# Shaping an antibody against a mycobacterial dehydratase

The target is a putative pterin-4-alpha-carbinolamine dehydratase from Mycobacterium sp. The site is a largely helical surface rich in acidic side chains, and the binder is an antibody Fv.

Target sequence: MAVLTDDQVDAALPELGGWERADGALRRSVKFPAFLDGIEAVRRVAERAEAKDHHPDIDIRWRTVTFVLVTHSEGGITEKDLQMAREIDEILDR

Starting design: VH: QVQLVQSGAEVKKPGSSVKVSCKASGYTFTDFAMSWVRQAPGQGLEYLGIIFTDSDTTNYNEKFKGRVTITADKSTSTAYMELSSLRSEDTAVYYCARLNFVDPESPEDRDVWGQGTMVTVSS VL: DVVMTQSPLSLPVTLGQPASISCRSSQSLVNSHGNTWLYWFQQRPGQSPRRLIYKVSDRDSGVPDRFSGSGSGTDFTLKISRVEAEDVGVYYCMQHVQKNKTFGQGTKLEIK

All structures and outcomes here come from computation, and no affinity has been measured. Numbering is sequential along each chain. Binder residues are marked VH or VL, and unmarked residues belong to the target. Each trial is compared with the baseline, the best design so far.

## Trial 1

What follows from VH Leu99→Lys/Phe101→Leu with VL His33→Asn/Lys99→Arg?

Result: The design is predicted to bind better and becomes the baseline. VH Lys99 forms a salt bridge with Glu15, where leucine had no stable contact. VL Arg99 keeps the backbone hydrogen bond to Pro14 and adds a salt bridge with Asp93. VL Asn33 trades a hydrogen bond to Arg21 for one to Asp10, while VH residue 101 stays peripheral. Pairing with the target's acids probably helps, though no mutation is isolated.

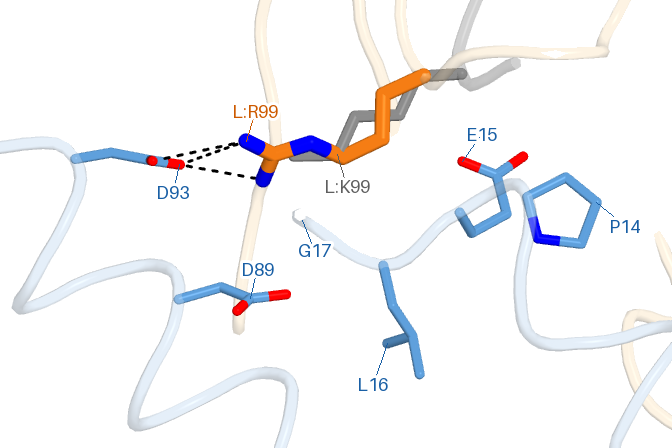
VL Lys99→Arg near Pro14, Glu15 and Asp93, with the old side chain gray, the new one orange and target residues blue. Throughout, dashed lines are the polar contacts of just the one model drawn; only those that persist from model to model count as bonds in the text.

## Trial 2

How does VH Asp56→Asn/Pro104→Ile with VL Trp37→Leu/His96→Trp fare?

Result: A large predicted loss, with no reliable placement on the target. In the baseline, VL Trp37 covers Asp10, Ala11 and Pro14, VL His96 hydrogen-bonds to Glu15, and VH Pro104 rests against Ala11. Reshaping all three may spoil that fit.

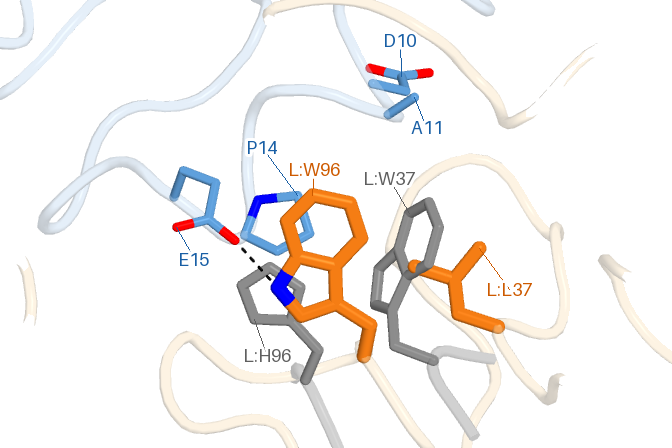
VL Trp37→Leu/His96→Trp with Asp10, Ala11, Pro14 and Glu15.

## Trial 3

What does VH Asp103→Ala do?

Result: It is predicted to boost binding slightly and is kept. Aspartate grazes Gln8, whereas alanine grazes Ala11. Removing a negative charge near an acidic surface may explain the small benefit.

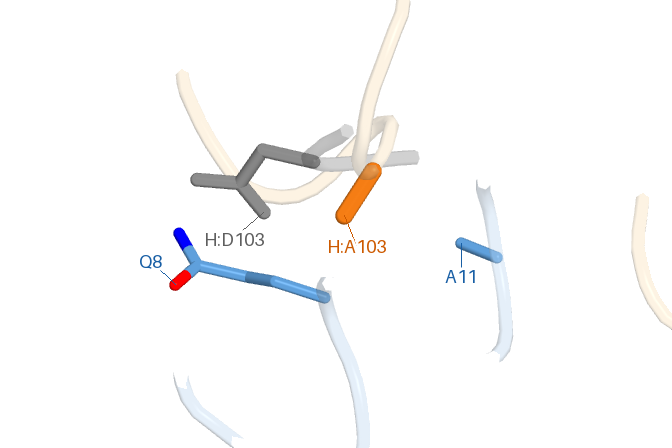
VH Asp103→Ala beside Gln8 and Ala11.

## Trial 4

What is the effect of VL Gln98→Leu?

Result: The modelled interaction gets slightly weaker, so glutamine stays. Both side chains only brush Pro14. Elsewhere, VH Asp54 loses its salt bridge with Arg86 as other contacts form, but nothing local explains the change.

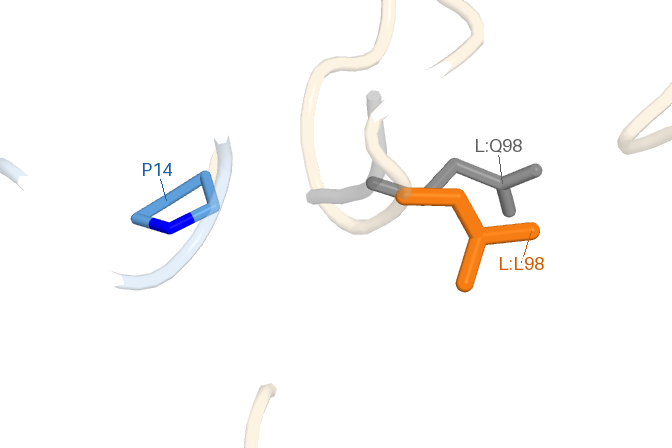
VL Gln98→Leu next to Pro14.

## Trial 5

What happens with VH Asp31→Asn/Lys99→Leu/Leu101→Val and VL Asn35→Ile?

Result: This variant is predicted to bind far worse. VH Val101 settles against Ala11, but VH Thr57 and VH Thr58 let go of Glu90. Losing the charge of VH Lys99 near Glu15 may contribute, although their contact in this baseline is faint.

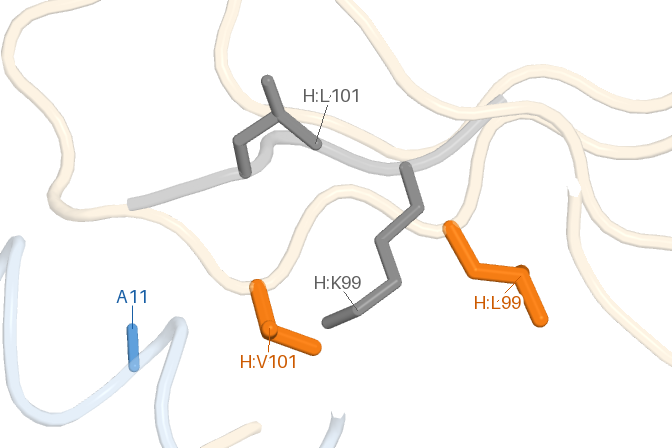
VH Lys99→Leu/Leu101→Val with Ala11, the old binder overlaid on the new pose.

## Trial 6

How does the design respond to VH Ile50→Arg?

Result: The mutation is predicted to diminish binding greatly. Isoleucine lies against Glu15, and arginine makes both a salt bridge with it and a hydrogen bond to its backbone. However, the binder shifts, separating VH Asp54 from Gln83 and VH Thr57 from Arg86. The longer side chain seems not to fit, despite its suitable charge.

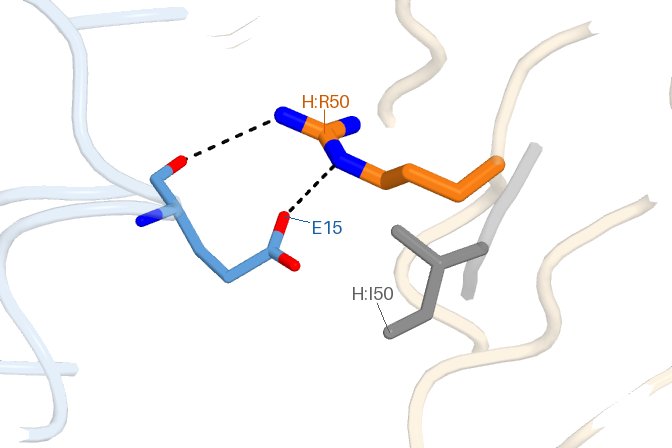
VH Ile50→Arg beside Glu15.

## Trial 7

What comes of VH Asp31→Asn with VL Asp58→Asn?

Result: Predicted binding is essentially unchanged, and the baseline stands. Neither position holds a lasting contact before or after, so these charges may be too remote to matter much.

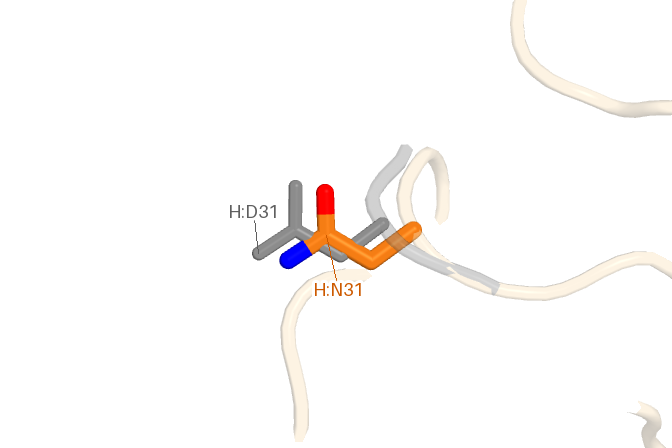
VH Asp31→Asn, with no target residue near enough to draw.

## Trial 8

How does VH Asp56→His with VL Asn33→Asp compare?

Result: A predicted loss. VH residue 56 skims Glu90 either way. At VL position 33, the hydrogen bond to Asp10 gives way to two neighboring negative charges, making repulsion a likely cause.

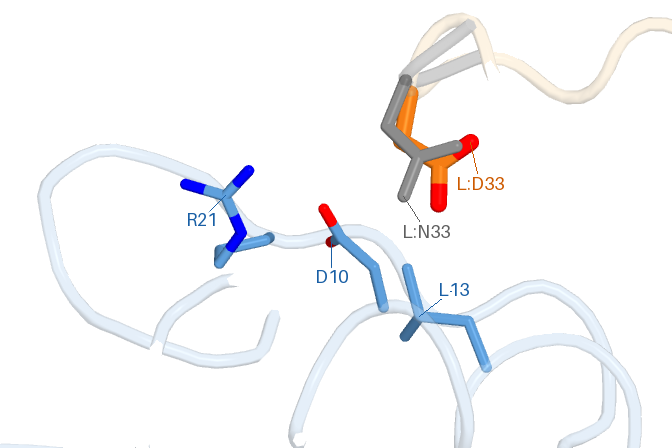
VL Asn33→Asp with Asp10, Leu13 and Arg21.

## Trial 9

What does VH Asp54→Leu/Lys99→Leu do?

Result: The modelled interaction gets much weaker. VH Leu54 touches Lys80 and Gln83 but cannot reproduce aspartate's hydrogen bond to Gln83 or salt bridge with Arg86. VH Leu99 loses lysine's light touch on Glu15, and the binder moves. Either lost charge could be responsible.

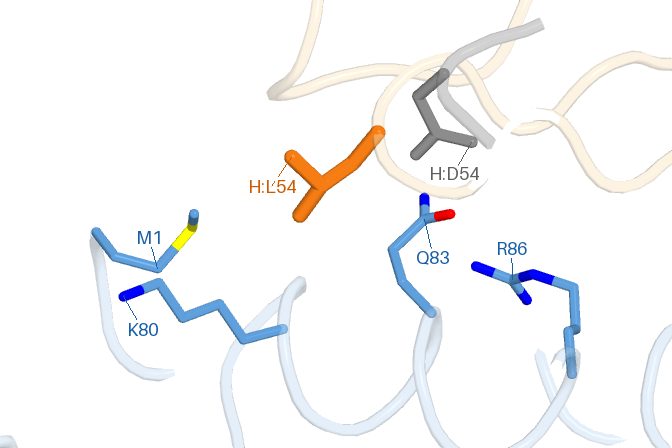
VH Asp54→Leu among Lys80, Gln83 and Arg86.

## Trial 10

What follows from VH Ile50→His/Asp54→Gln with VL Trp37→Leu/Gln98→Trp?

Result: The design is predicted to bind far worse, and its position is uncertain. The replaced residues include partners of Glu15, Arg86 and the Asp10 to Pro14 patch, so several parts of the interface may suffer together.

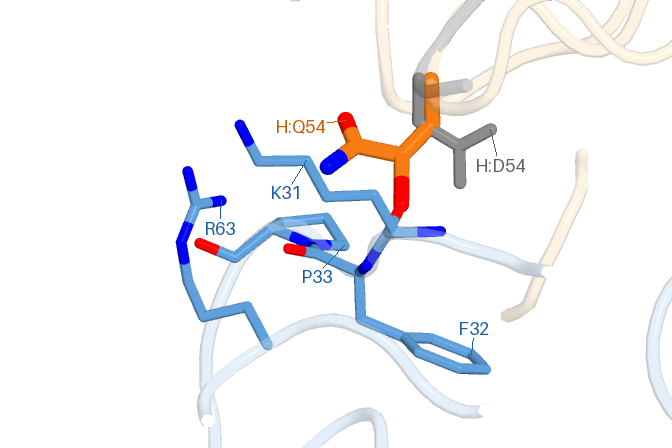
VH Asp54→Gln with target Lys31, Phe32, Pro33 and Arg63, the old binder overlaid on the new pose.

## Trial 11

How does VH Met34→Ile with VL Asp58→Asn fare?

Result: A predicted gain, and both mutations join the baseline. Neither residue steadily contacts the target. Elsewhere, hydrogen bonds form from VH Thr58 to Glu90 and from VH Lys65 to the Asp93 backbone, while VH Ile50 and VH Asn59 release Glu15. The neutral pairing in trial 7 also includes VL Asp58→Asn, which hints at an indirect effect of VH Ile34 without establishing it.

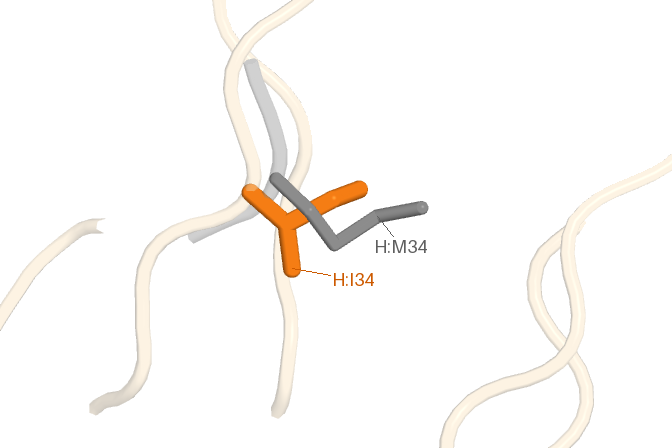
VH Met34→Ile, with no target residue near enough to draw.

## Trial 12

What is the effect of VL Ser32→Asn/Arg99→Gln?

Result: The pair is predicted to diminish binding sharply. VL Asn32 gains a hydrogen bond to Glu20. VL Gln99 bonds to the Glu15 backbone but lacks arginine's links to Pro14 and Asp93. Those losses, especially the salt bridge, plausibly outweigh the additions.

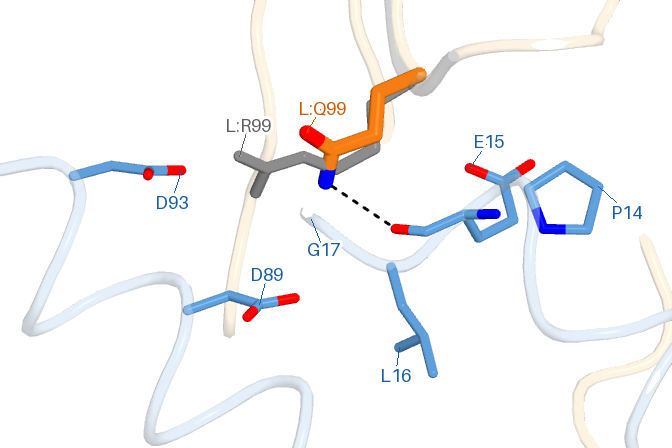
VL Arg99→Gln with Pro14, Glu15, Leu16 and Asp93.

## Trial 13

What happens with VH Asp31→Asn/Lys99→Leu/Glu108→Val and VL Gln98→Gly?

Result: A large predicted loss, without a dependable pose. Of the original residues, only VH Lys99 makes substantial contact, against Glu15. Its removal is one suspect, and glycine may also loosen the third VL binding loop.

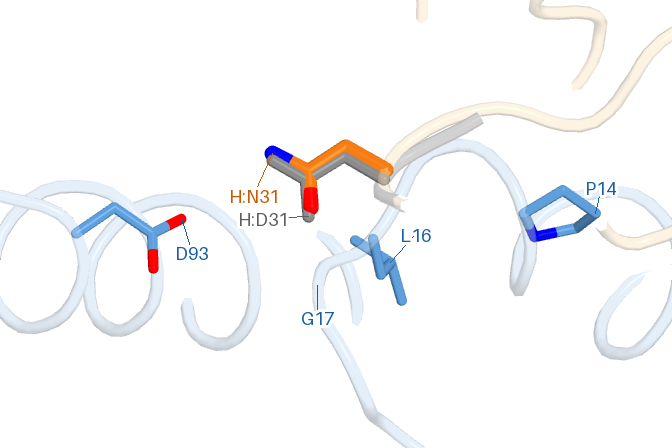
VH Asp31→Asn with Pro14, Leu16, Gly17 and Asp93, the old binder overlaid on the new pose.

## Trial 14

How does the design respond to VH Thr57→Tyr?

Result: It is predicted to bind much worse. Threonine nestles against Arg86, Glu87 and Glu90. Tyrosine instead reaches along Asp89 and Glu90 to hydrogen-bond with Asp93, while VH Asp54 loses Gln83 and VH Thr58 loses its backbone bond to Glu90. The bulky ring appears to unsettle its loop.

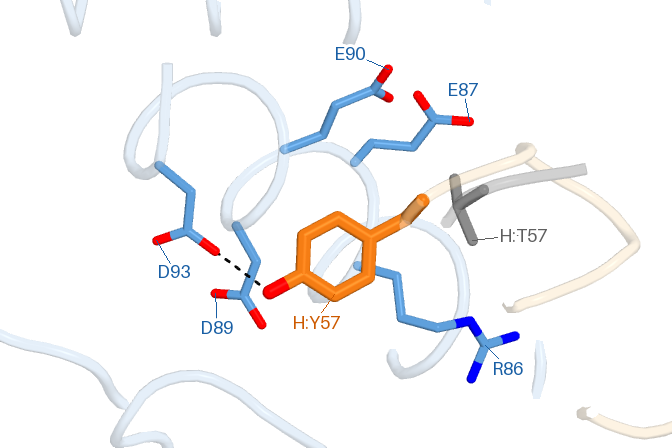
VH Thr57→Tyr with Arg86, Glu87, Asp89, Glu90 and Asp93.

## Trial 15

What does VH Phe52→Asp do?

Result: The modelled interaction gets far weaker, and no trustworthy arrangement emerges. Phenylalanine spans Glu15 and Arg86. Aspartate probably leaves a gap there while bringing negative charge toward Glu15.

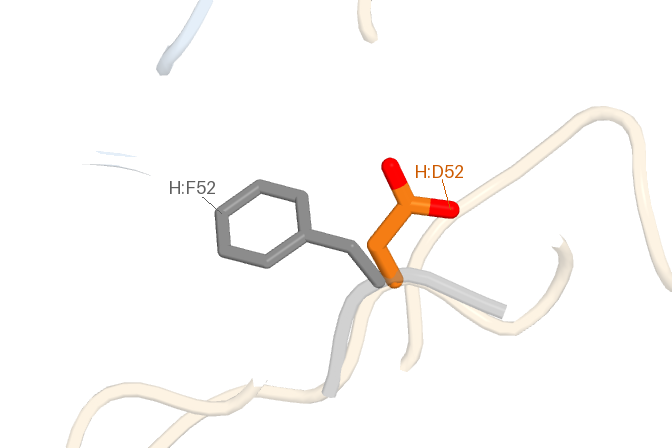
VH Phe52→Asp, the old binder overlaid on the new pose, with no target residue near enough to draw.

## Trial 16

What comes of VH Lys99→Leu/Ala103→Asn with VL Val97→Thr/Arg99→Lys?

Result: The predicted loss is large. VH Leu99 gives up Glu15, while VL Lys99 retains only Glu15 among arginine's partners. The other two positions have marginal contacts at most. Lysine at VL position 99 also lacks the Asp93 salt bridge in the starting design, suggesting that charge alone is insufficient there.

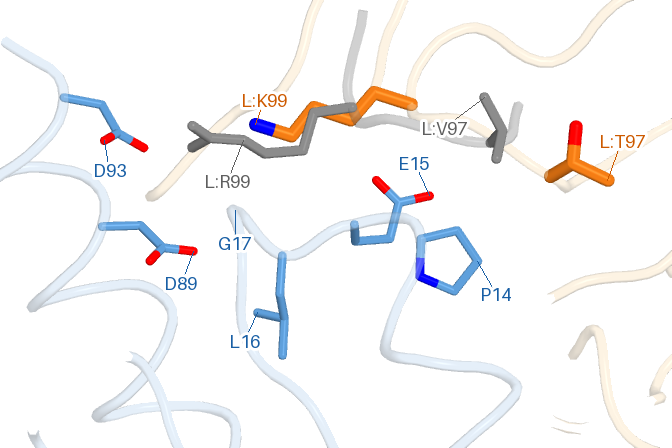
VL Val97→Thr/Arg99→Lys with Pro14, Glu15, Leu16 and Asp93.

## The final design

The best design comes from trial 11 and is predicted to bind far better than the start, with a confidently modelled interface. It carries VH Met34→Ile/Leu99→Lys/Phe101→Leu/Asp103→Ala and VL His33→Asn/Asp58→Asn/Lys99→Arg.

Final sequence: VH: QVQLVQSGAEVKKPGSSVKVSCKASGYTFTDFAISWVRQAPGQGLEYLGIIFTDSDTTNYNEKFKGRVTITADKSTSTAYMELSSLRSEDTAVYYCARKNLVAPESPEDRDVWGQGTMVTVSS VL: DVVMTQSPLSLPVTLGQPASISCRSSQSLVNSNGNTWLYWFQQRPGQSPRRLIYKVSNRDSGVPDRFSGSGSGTDFTLKISRVEAEDVGVYYCMQHVQRNKTFGQGTKLEIK

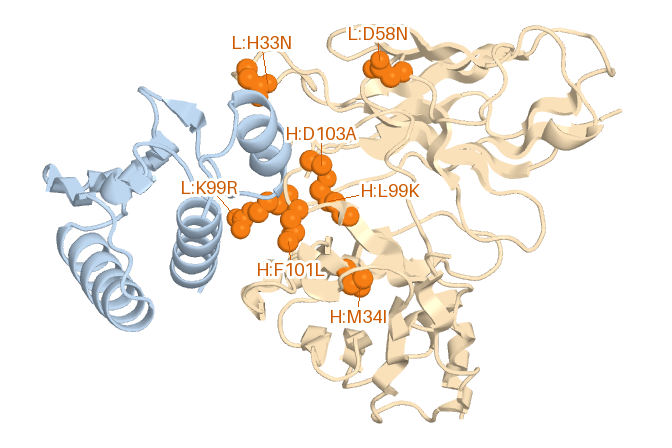
The final complex, with the target pale blue, the binder pale orange and side chains that differ from the start as orange spheres.

## What this target wants

The predictions favor well-placed positive and polar groups facing the target's acids. VH Lys99, VL His96 and VL Lys101 surround Glu15, VL Arg99 reaches Asp93, and neutral VL Asn33 sits beside Asp10. A negative charge suits VH position 54, where aspartate pairs with Arg86 and Gln83.

They also favor keeping the aromatic surfaces of VH Phe52, across Glu15 and Arg86, and VL Trp37, against Pro14, although the latter changes only alongside other mutations. Compact threonines at VH positions 57 and 58 fit beside Glu90.

The models argue against acids at VH position 52 or VL position 33, and against leucine at VH position 99, since every combination restoring it shows a large predicted loss. Arginine at VH position 50 and tyrosine at VH position 57 are also disfavored: each adds a bond but appears to disturb more valuable contacts nearby.